Q: What is the target?

A: It is a transcriptional regulator from Bacillota, or possibly one domain of it. The binder is a nanobody of 126 residues.

Q: These are the starting sequences.

Target: MYNRIKDLCEKKGLNGKEFGALLGLKKSPLTDWKNEKAKPTVEQVIAMCDIFATTAEYIIFGKECTELSKEENSIIMAYRKADPAIQQATKKLLDIPEITSQRVEGEELSSSRTG

Nanobody: QVQLVESGGGLVQPGGSLRLSCAASGSIFGINVMGWYRQAPGKQRELVAHIYSRYVGLYADSVKGRFTISRDNAKNTVYLQMNSLKPEDTAVYYCNEIELYDDYYSGGGSRLYYSWGQGTQVTVSS

Here is the predicted structure of the unmutated complex.
């Protein structure tokens, strides 16, 4: 957790005092977090998600979200707006299983790991 | 440049409630940290609360459980609901905004800019 927070600060060019100020602190929390004398609170983790435009999963666990391409986003948005009949036809065309069963096709489905 | 206008201060008895408002105007874009600070006579300005775009508040220990910070992004307004007021809460309350800017001309890091309101007086006295 500390190393990821430190890396995020460096990418933004924030020194520890500036980072502390964004959290409403008079001084940097980074030394205490590095030395495990304190841990970020849940509220501080949520605030860091806003400050760094990242997720709690990344800060806490180091898990990165997979982003969709512009084309993939467009397909999803079109599907959401389509009539149920078109949605059903699209799922059949793409060989997408119903709720009770799934087909997992190799590496493609595992590379879609967030969502 | 951000302009901040506070309102809602006044005189209240101990145990009473007040709601402060801070209307923000000017060039506010994206994620900005907003909040409230207070300064009692002869004391340094101290944090009361910060609020972030996900509506999470960070509070000074002295006000936790009694004060609630909230925001209405449609109105560009931040609120401080103050309950169970005590005489030691007597101070001038300042709205603030902290902006993080990238220095794109130098390719350097980010810079912090602070904006402050003029303050609103809160007096808790019987």
């Amino acid at each position: 957790m500390y190393n990821r927070i430190k890396d995020l600060c460096e990418k933004k060019g924030l020194n520890g005092k500036e980072f502390g100020a964004l959290l409403g602190l008079k001084k940097s929390p980074l030394t205490d977090w590095k030395n495990e004398k304190a841990k970020p609170t849940v509220e501080q983790v949520i605030a860091m998600c806003d400050i760094f435009a990242t997720t709690a999963e990344y800060i806490i666990f180091g898990k990165e979200c997979t982003e969709l391409s512009k084309e993939e986003n467009s397909i999803i948005m079109a599907y959401r707006k389509a009539d149920p009949a078109i949605q059903q036809a699209t799922k059949k065309l793409l060989d997408i299983p119903e709720i009770t069963s799934q087909r997992v096709e190799g590496e493609e489905l595992s590379s879609s790991r967030t969502g | 440049q951000v302009q901040l206008v506070e309102s809602g201060g006044g005189l209240v008895q101990p145990g009473g409630s007040l709601r402060l408002s801070c209307a923000a105007s000017g060039s506010i874009f994206g994620i900005n940290v907003m909040g409230w600070y207070r300064q009692a006579p002869g004391k340094q300005r101290e944090l009361v609360a910060h609020i972030y775009s996900r509506y999470v508040g960070l509070y000074a220990d002295s006000v936790k459980g009694r004060f609630t910070i909230s925001r209405d992004n449609a109105k560009n307004t931040v609120y401080l609901q103050m309950n169970s007021l005590k005489p030691e809460d007597t101070a001038v309350y300042y709205c603030n905004e902290i902006e993080l800017y990238d220095d794109y001309y130098s390719g350097g890091g980010s810079r912090l800019y602070y904006s402050w309101g003029q303050g609103t007086q809160v007096t808790v006295s019987s």

Where is the site?

A: The nanobody's CDR2 lies against target L22, L23 and a helix running from E43 to I51, while CDR3 reaches target K12, L14 and E18. Numbering is sequential along each chain, with no antibody scheme. All structures and binding outcomes here are model predictions, not measurements.

Q: All substitutions are in the nanobody. What do V33I and L58Y do in the first trial?

A: The pair underperforms the starting design in silico. V33 in CDR1 only grazes target L22, while L58 in CDR2 packs against target L23, E43 and Q44. Both replacements are bulkier and may crowd the interface, but the variant has no reliable pose to confirm that.

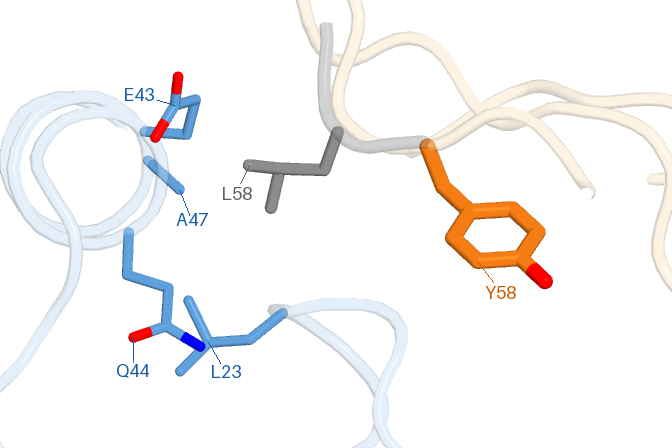
L58Y is shown with target L23, E43, Q44 and A47, with the old side chain gray, the new one orange and the target's residues blue. These views use one predicted model apiece and draw its polar contacts as dashes; the discussion ignores those that don't recur across predictions.

Q: What about V33A with L112F?

A: This also ranks lower than the start. L112 in CDR3 rests on target E18 and L22, where a rigid ring may fit less well than leucine, and alanine shortens position 33. The model cannot place the variant confidently, so either could be responsible.

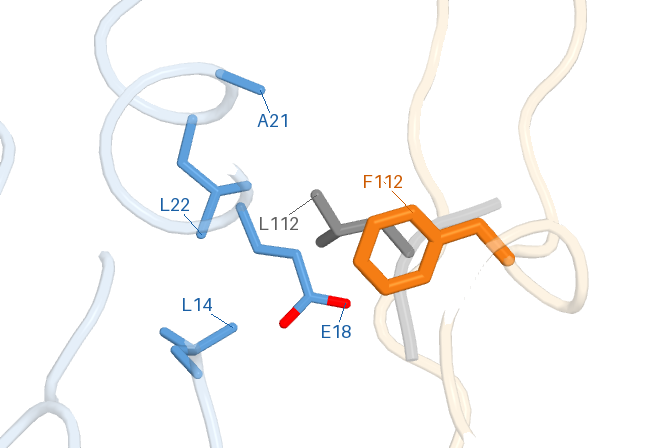
L112F is laid onto the earlier pose beside target L14, E18, A21 and L22.

Q: And L112G with Y114N?

A: Predicted affinity falls. Glycine removes the side chain covering target L22, and asparagine replaces a CDR3 ring that brushes target A21. Lost hydrophobic surface is a plausible cause, though the new pose is uncertain.

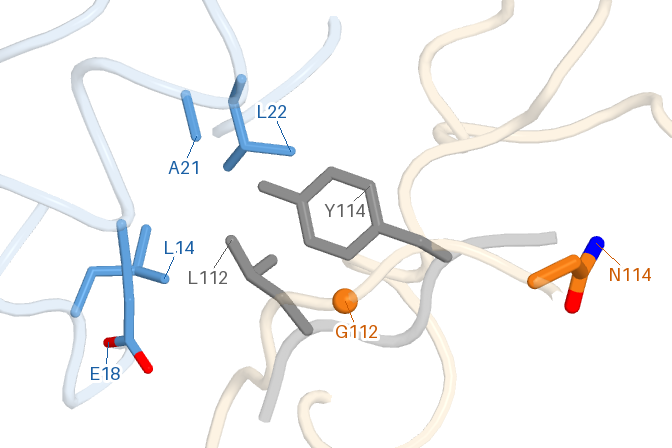
L112G and Y114N are laid onto the earlier pose near target L14, E18, A21 and L22.

Q: How do I31T and L112N fare?

A: They are expected to hurt. I31 in CDR1 has only a glancing contact with target D50, while N112 would bring a polar amide to the greasy target L22. No dependable pose emerges. Every replacement of L112 has come with a second substitution, so leucine's importance remains an inference.

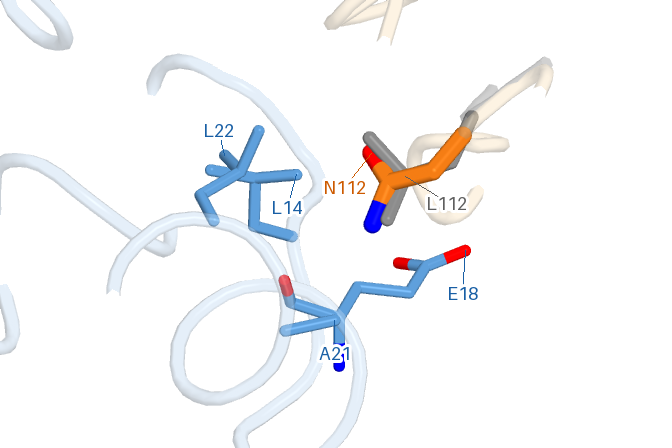
L112N is laid onto the earlier pose with target L14, E18, A21 and L22.

Q: What happens with I31Y and Y114F?

A: The modelled interaction gets much stronger, and this becomes the best design so far. Y31 hydrogen-bonds to target D50 and packs on D50 and I51, a job suited to a ring tipped with a hydroxyl. F114 now rests on the nonpolar target A21.

Elsewhere, nanobody Q44 gains a hydrogen bond to target K26, and nanobody I98 meets target L22. Nanobody H50 moves its hydrogen bond from the backbone of target G24 to that of L22, and nanobody L58 leaves target L23. The credit belongs to the pair.

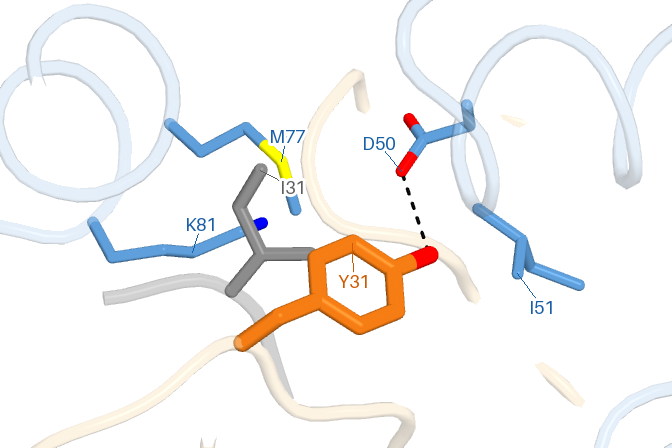
I31Y is shown near target D50 and I51, with the old binder laid onto the new pose.

Q: With both carried forward, what does I98L do?

A: Predicted affinity falls sharply. I98 in CDR3 packs on target L22; leucine touches both A21 and L22, but the pose shifts. The two side chains differ only in branching, so shape appears to matter more here than an added contact.

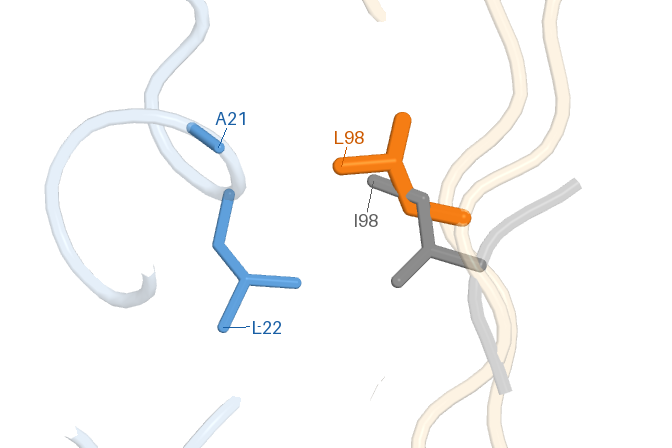
I98L is shown with target A21 and L22.

Q: What about S53N with Y104T?

A: The variant ranks far lower than the best design so far and has no trustworthy pose. S53 in CDR2 hydrogen-bonds to target D50 through both backbone and side chain, an arrangement the longer asparagine may disrupt. Y104 in CDR3 has no lasting target contact, but could influence its loop's shape.

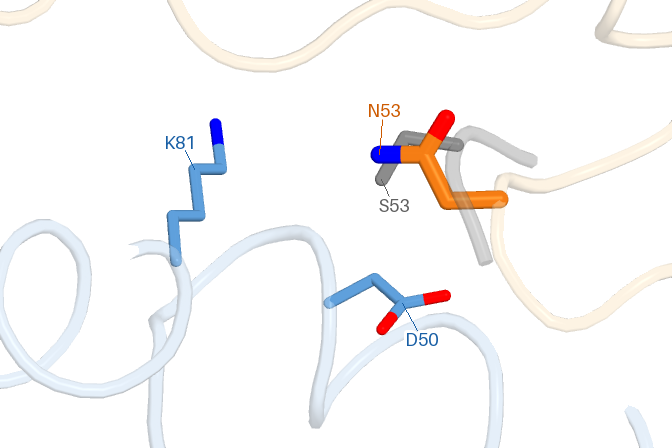
S53N is shown with target D50 and K81.

Q: And Y55G with V56A?

A: Together they outperform the best design so far in silico and replace it. In CDR2, Y55 has no stable contact, whereas G55 grazes target D50. Position 56 goes from packing on target I46 to skimming it, and nanobody S53 loses a hydrogen bond to target D50. These contacts do not explain the gain; smaller residues may let the loop turn more easily.

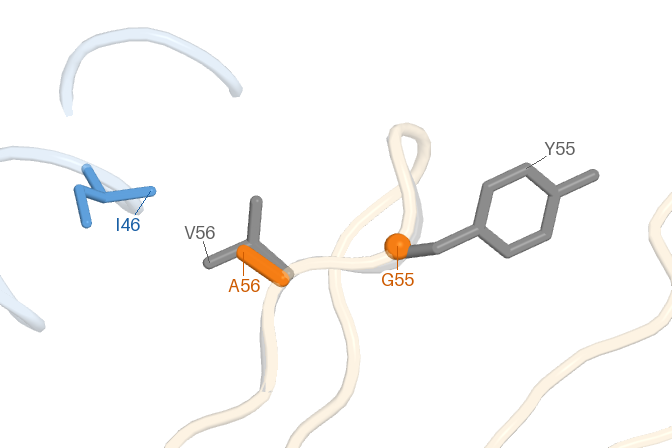
V56A and Y55G are shown with target I46.

Q: What does G57I do on top of those?

A: The design ranks higher again, and the substitution is kept. G57 in CDR2 brushes target E43, while I57 makes no consistent target contact. However, nanobody Y31 gains a hydrogen bond to the backbone of target I51, and nanobody R54 and G55 each gain one to target D50. Isoleucine may act indirectly, by restraining the loop in a useful shape.

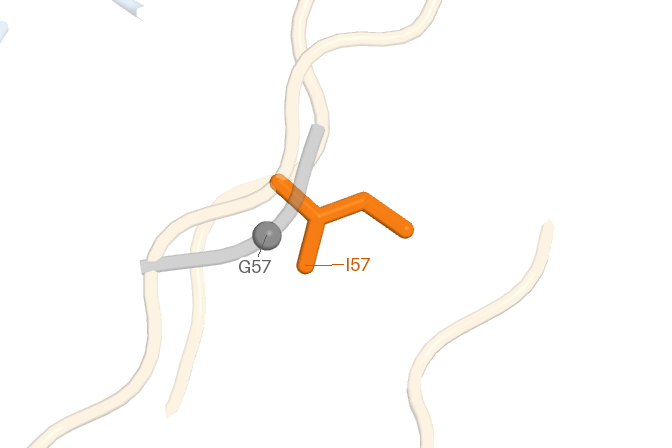
G57I is shown with no target residue close enough to be drawn.

Q: How do G55R and L58F fare?

A: The modelled interaction gets much weaker. R55 retains the backbone hydrogen bond to target D50. F58 keeps leucine's contact with target E43 but loses target Q44, and nanobody H50 loses its bond to the backbone of target L22. A ring may fit poorly at 58, as the tyrosine trial also suggests, though neither trial isolates it.

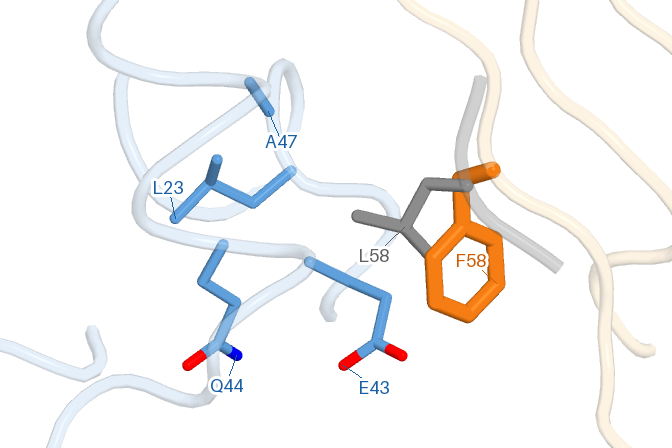
L58F is shown with target L23, E43, Q44 and A47.

Q: What about Y31R alone?

A: It is expected to hurt. Arginine hydrogen-bonds to the backbone of target D50, but gives up tyrosine's packing on D50 and I51 and brings a positive charge near target K12. Nanobody R54 also loses its salt bridge and a hydrogen bond to target D50. New contacts from nanobody S53 and L58 apparently do not compensate.

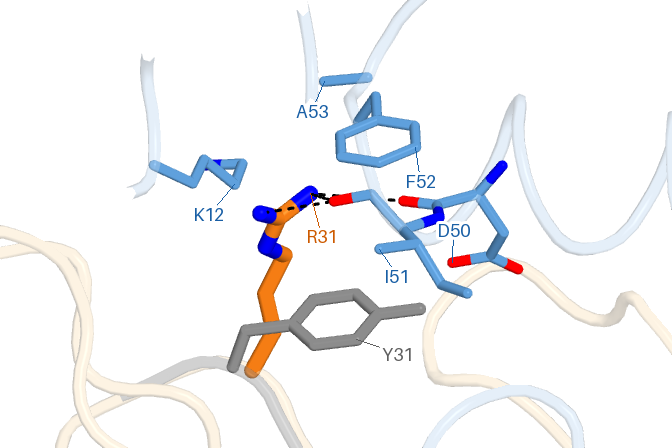
Y31R is shown with target K12, D50, I51, F52 and A53.

Q: And Y31I with A56G?

A: Predicted affinity drops steeply, and the pose moves. I31 keeps none of tyrosine's contacts. A56 packs on target I46 and D50 and makes a backbone hydrogen bond to D50, whereas glycine merely grazes I46. Nanobody R54 and G55 each lose a hydrogen bond to target D50, and framework K64 loses its salt bridge with target E43. Both substitutions may loosen the hold on this helix.

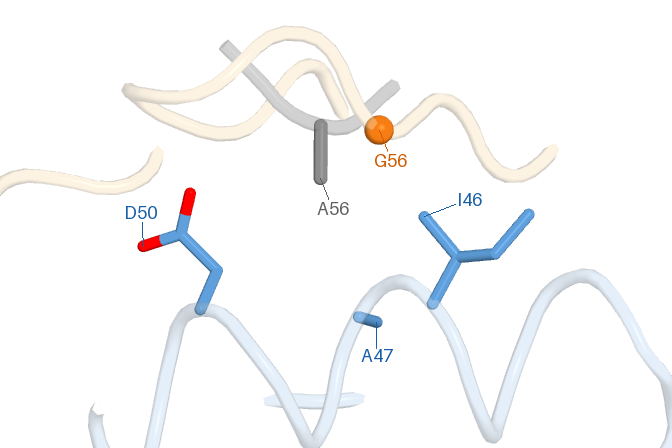
A56G is shown with target I46, A47 and D50.

Q: What happens with Y52E and Y104V?

A: They underperform by a wide margin in silico, with no credible pose. Y52 in CDR2 packs on target A47, D50 and I51 and hydrogen-bonds to the backbone of target L22. Glutamate would remove the ring and put a negative charge near target D50. Y104 has no persistent contact to lose, making position 52 the likelier cause.

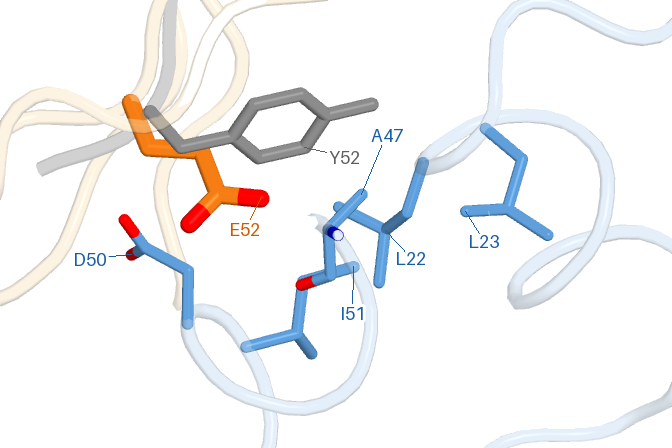
Y52E is laid onto the earlier pose among target L22, L23, A47, D50 and I51.

Q: What does Y31K do?

A: It ranks lower than the best design so far. Lysine finds no steady partner in place of target D50 and I51. As with arginine, nanobody S53 and L58 gain contacts while R54 loses its salt bridge to target D50. A positive charge seems no substitute for tyrosine's fit, even near an aspartate.

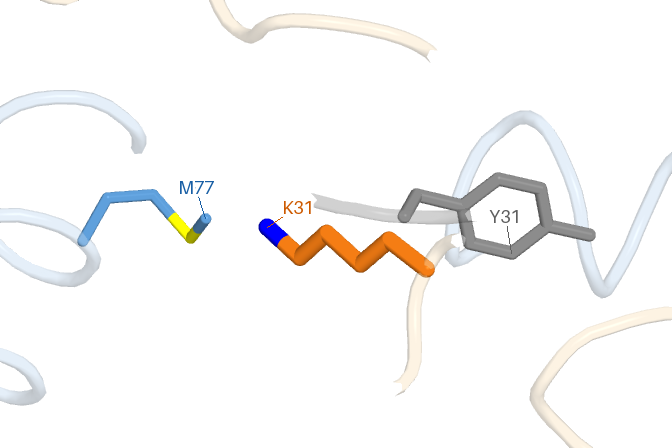
Y31K is shown with target M77, with the old binder laid onto the new pose.

Q: And Y52Q alone?

A: The modelled interaction weakens greatly, and the nanobody can no longer be placed with confidence. Glutamine can hydrogen-bond, but lacks the broad ring that covers target A47, D50 and I51. Since it is neutral, charge repulsion cannot be the whole explanation at 52; the missing tyrosine is common to both variants.

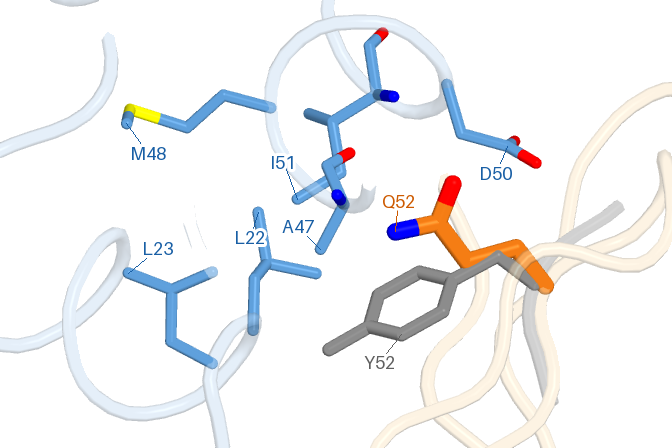
Y52Q is laid onto the earlier pose among target L22, L23, A47, D50 and I51.

Q: How do S53Y and S110D fare?

A: Predicted affinity falls. Y53 only skims target D50, as serine does by this stage. In CDR3, D110 keeps the backbone pairing with target K12 and trades serine's other hydrogen bond for a salt bridge to that lysine. Nanobody L58 gains packing, but K64 loses its salt bridge with target E43. These exchanges do not clearly account for the result.

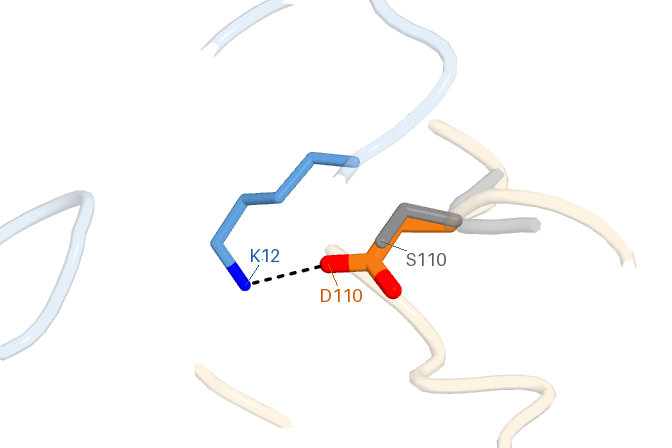
S110D is shown with target K12, with the old binder laid onto the new pose.

Q: What about R111K with F114D?

A: They are expected to hurt considerably. Neither arginine nor lysine at CDR3 position 111 holds a target contact, while D114 loses phenylalanine's packing on target A21. A small, charged side chain is a poor partner for alanine's methyl group, so F114D is the more probable cause.

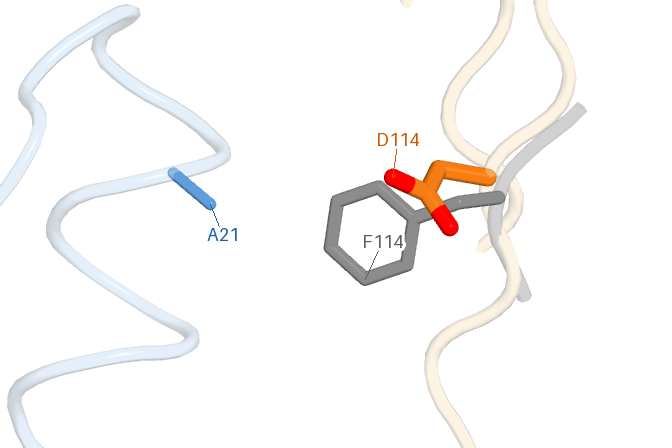
F114D is shown with target A21.

Q: And Y31I with Y104P?

A: The variant underperforms in silico. I31 packs on target I51 but cannot make tyrosine's hydrogen bonds, and position 104 still has no steady contact. Nanobody S53 and L58 again gain contacts while R54 loses its salt bridge to target D50. That pattern recurs with arginine, lysine and isoleucine at 31, suggesting that tyrosine also helps position CDR2.

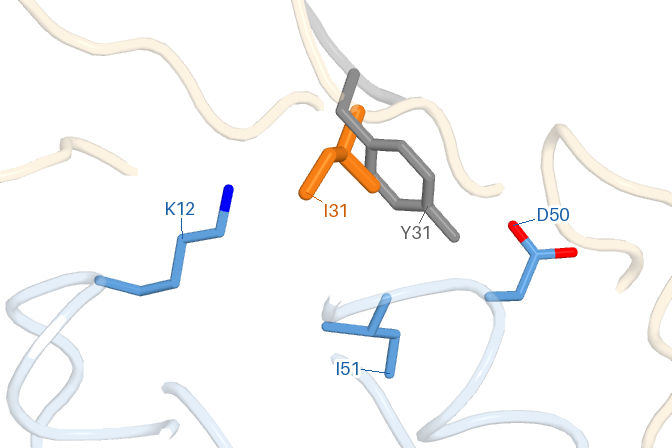
Y31I is shown with target K12, D50 and I51.

Q: Which design is best overall?

A: It is the one carrying I31Y, Y55G, V56A, G57I and Y114F. It ranks far higher than the start, and its predicted interface is confident.

Final nanobody: QVQLVESGGGLVQPGGSLRLSCAASGSIFGYNVMGWYRQAPGKQRELVAHIYSRGAILYADSVKGRFTISRDNAKNTVYLQMNSLKPEDTAVYYCNEIELYDDYYSGGGSRLYFSWGQGTQVTVSS

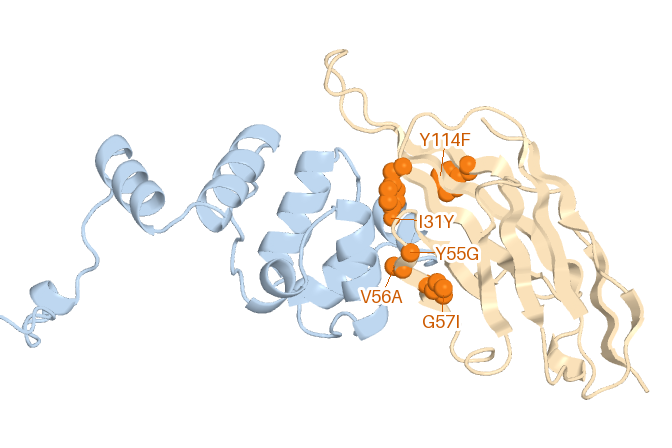
The whole final complex is shown with the target pale blue, the binder pale orange and the side chains that differ from the start as orange spheres.

Q: What does this target want from a binder?

A: The predictions favor surrounding target D50 and I51 with tyrosines at nanobody positions 31 and 52, each supplying both packing and hydrogen bonding. Nanobody R54 adds a salt bridge to target D50. Small residues at 55 and 56 accompany backbone hydrogen bonds to that aspartate, apparently supported by I57.

Around target A21 and L22, they favor well-fitted hydrophobic side chains: isoleucine at nanobody 98, and probably leucine at 112 and phenylalanine at 114. Nanobody L58 covers target E43 and Q44, while H50, S110 and framework Q44 and K64 provide further polar contacts.

They disfavor replacing either tyrosine, or even exchanging isoleucine for leucine at 98. Rings at 58, glycine at 56 and small or polar residues at 112 and 114 also look unfavorable, although those appear only in paired substitutions.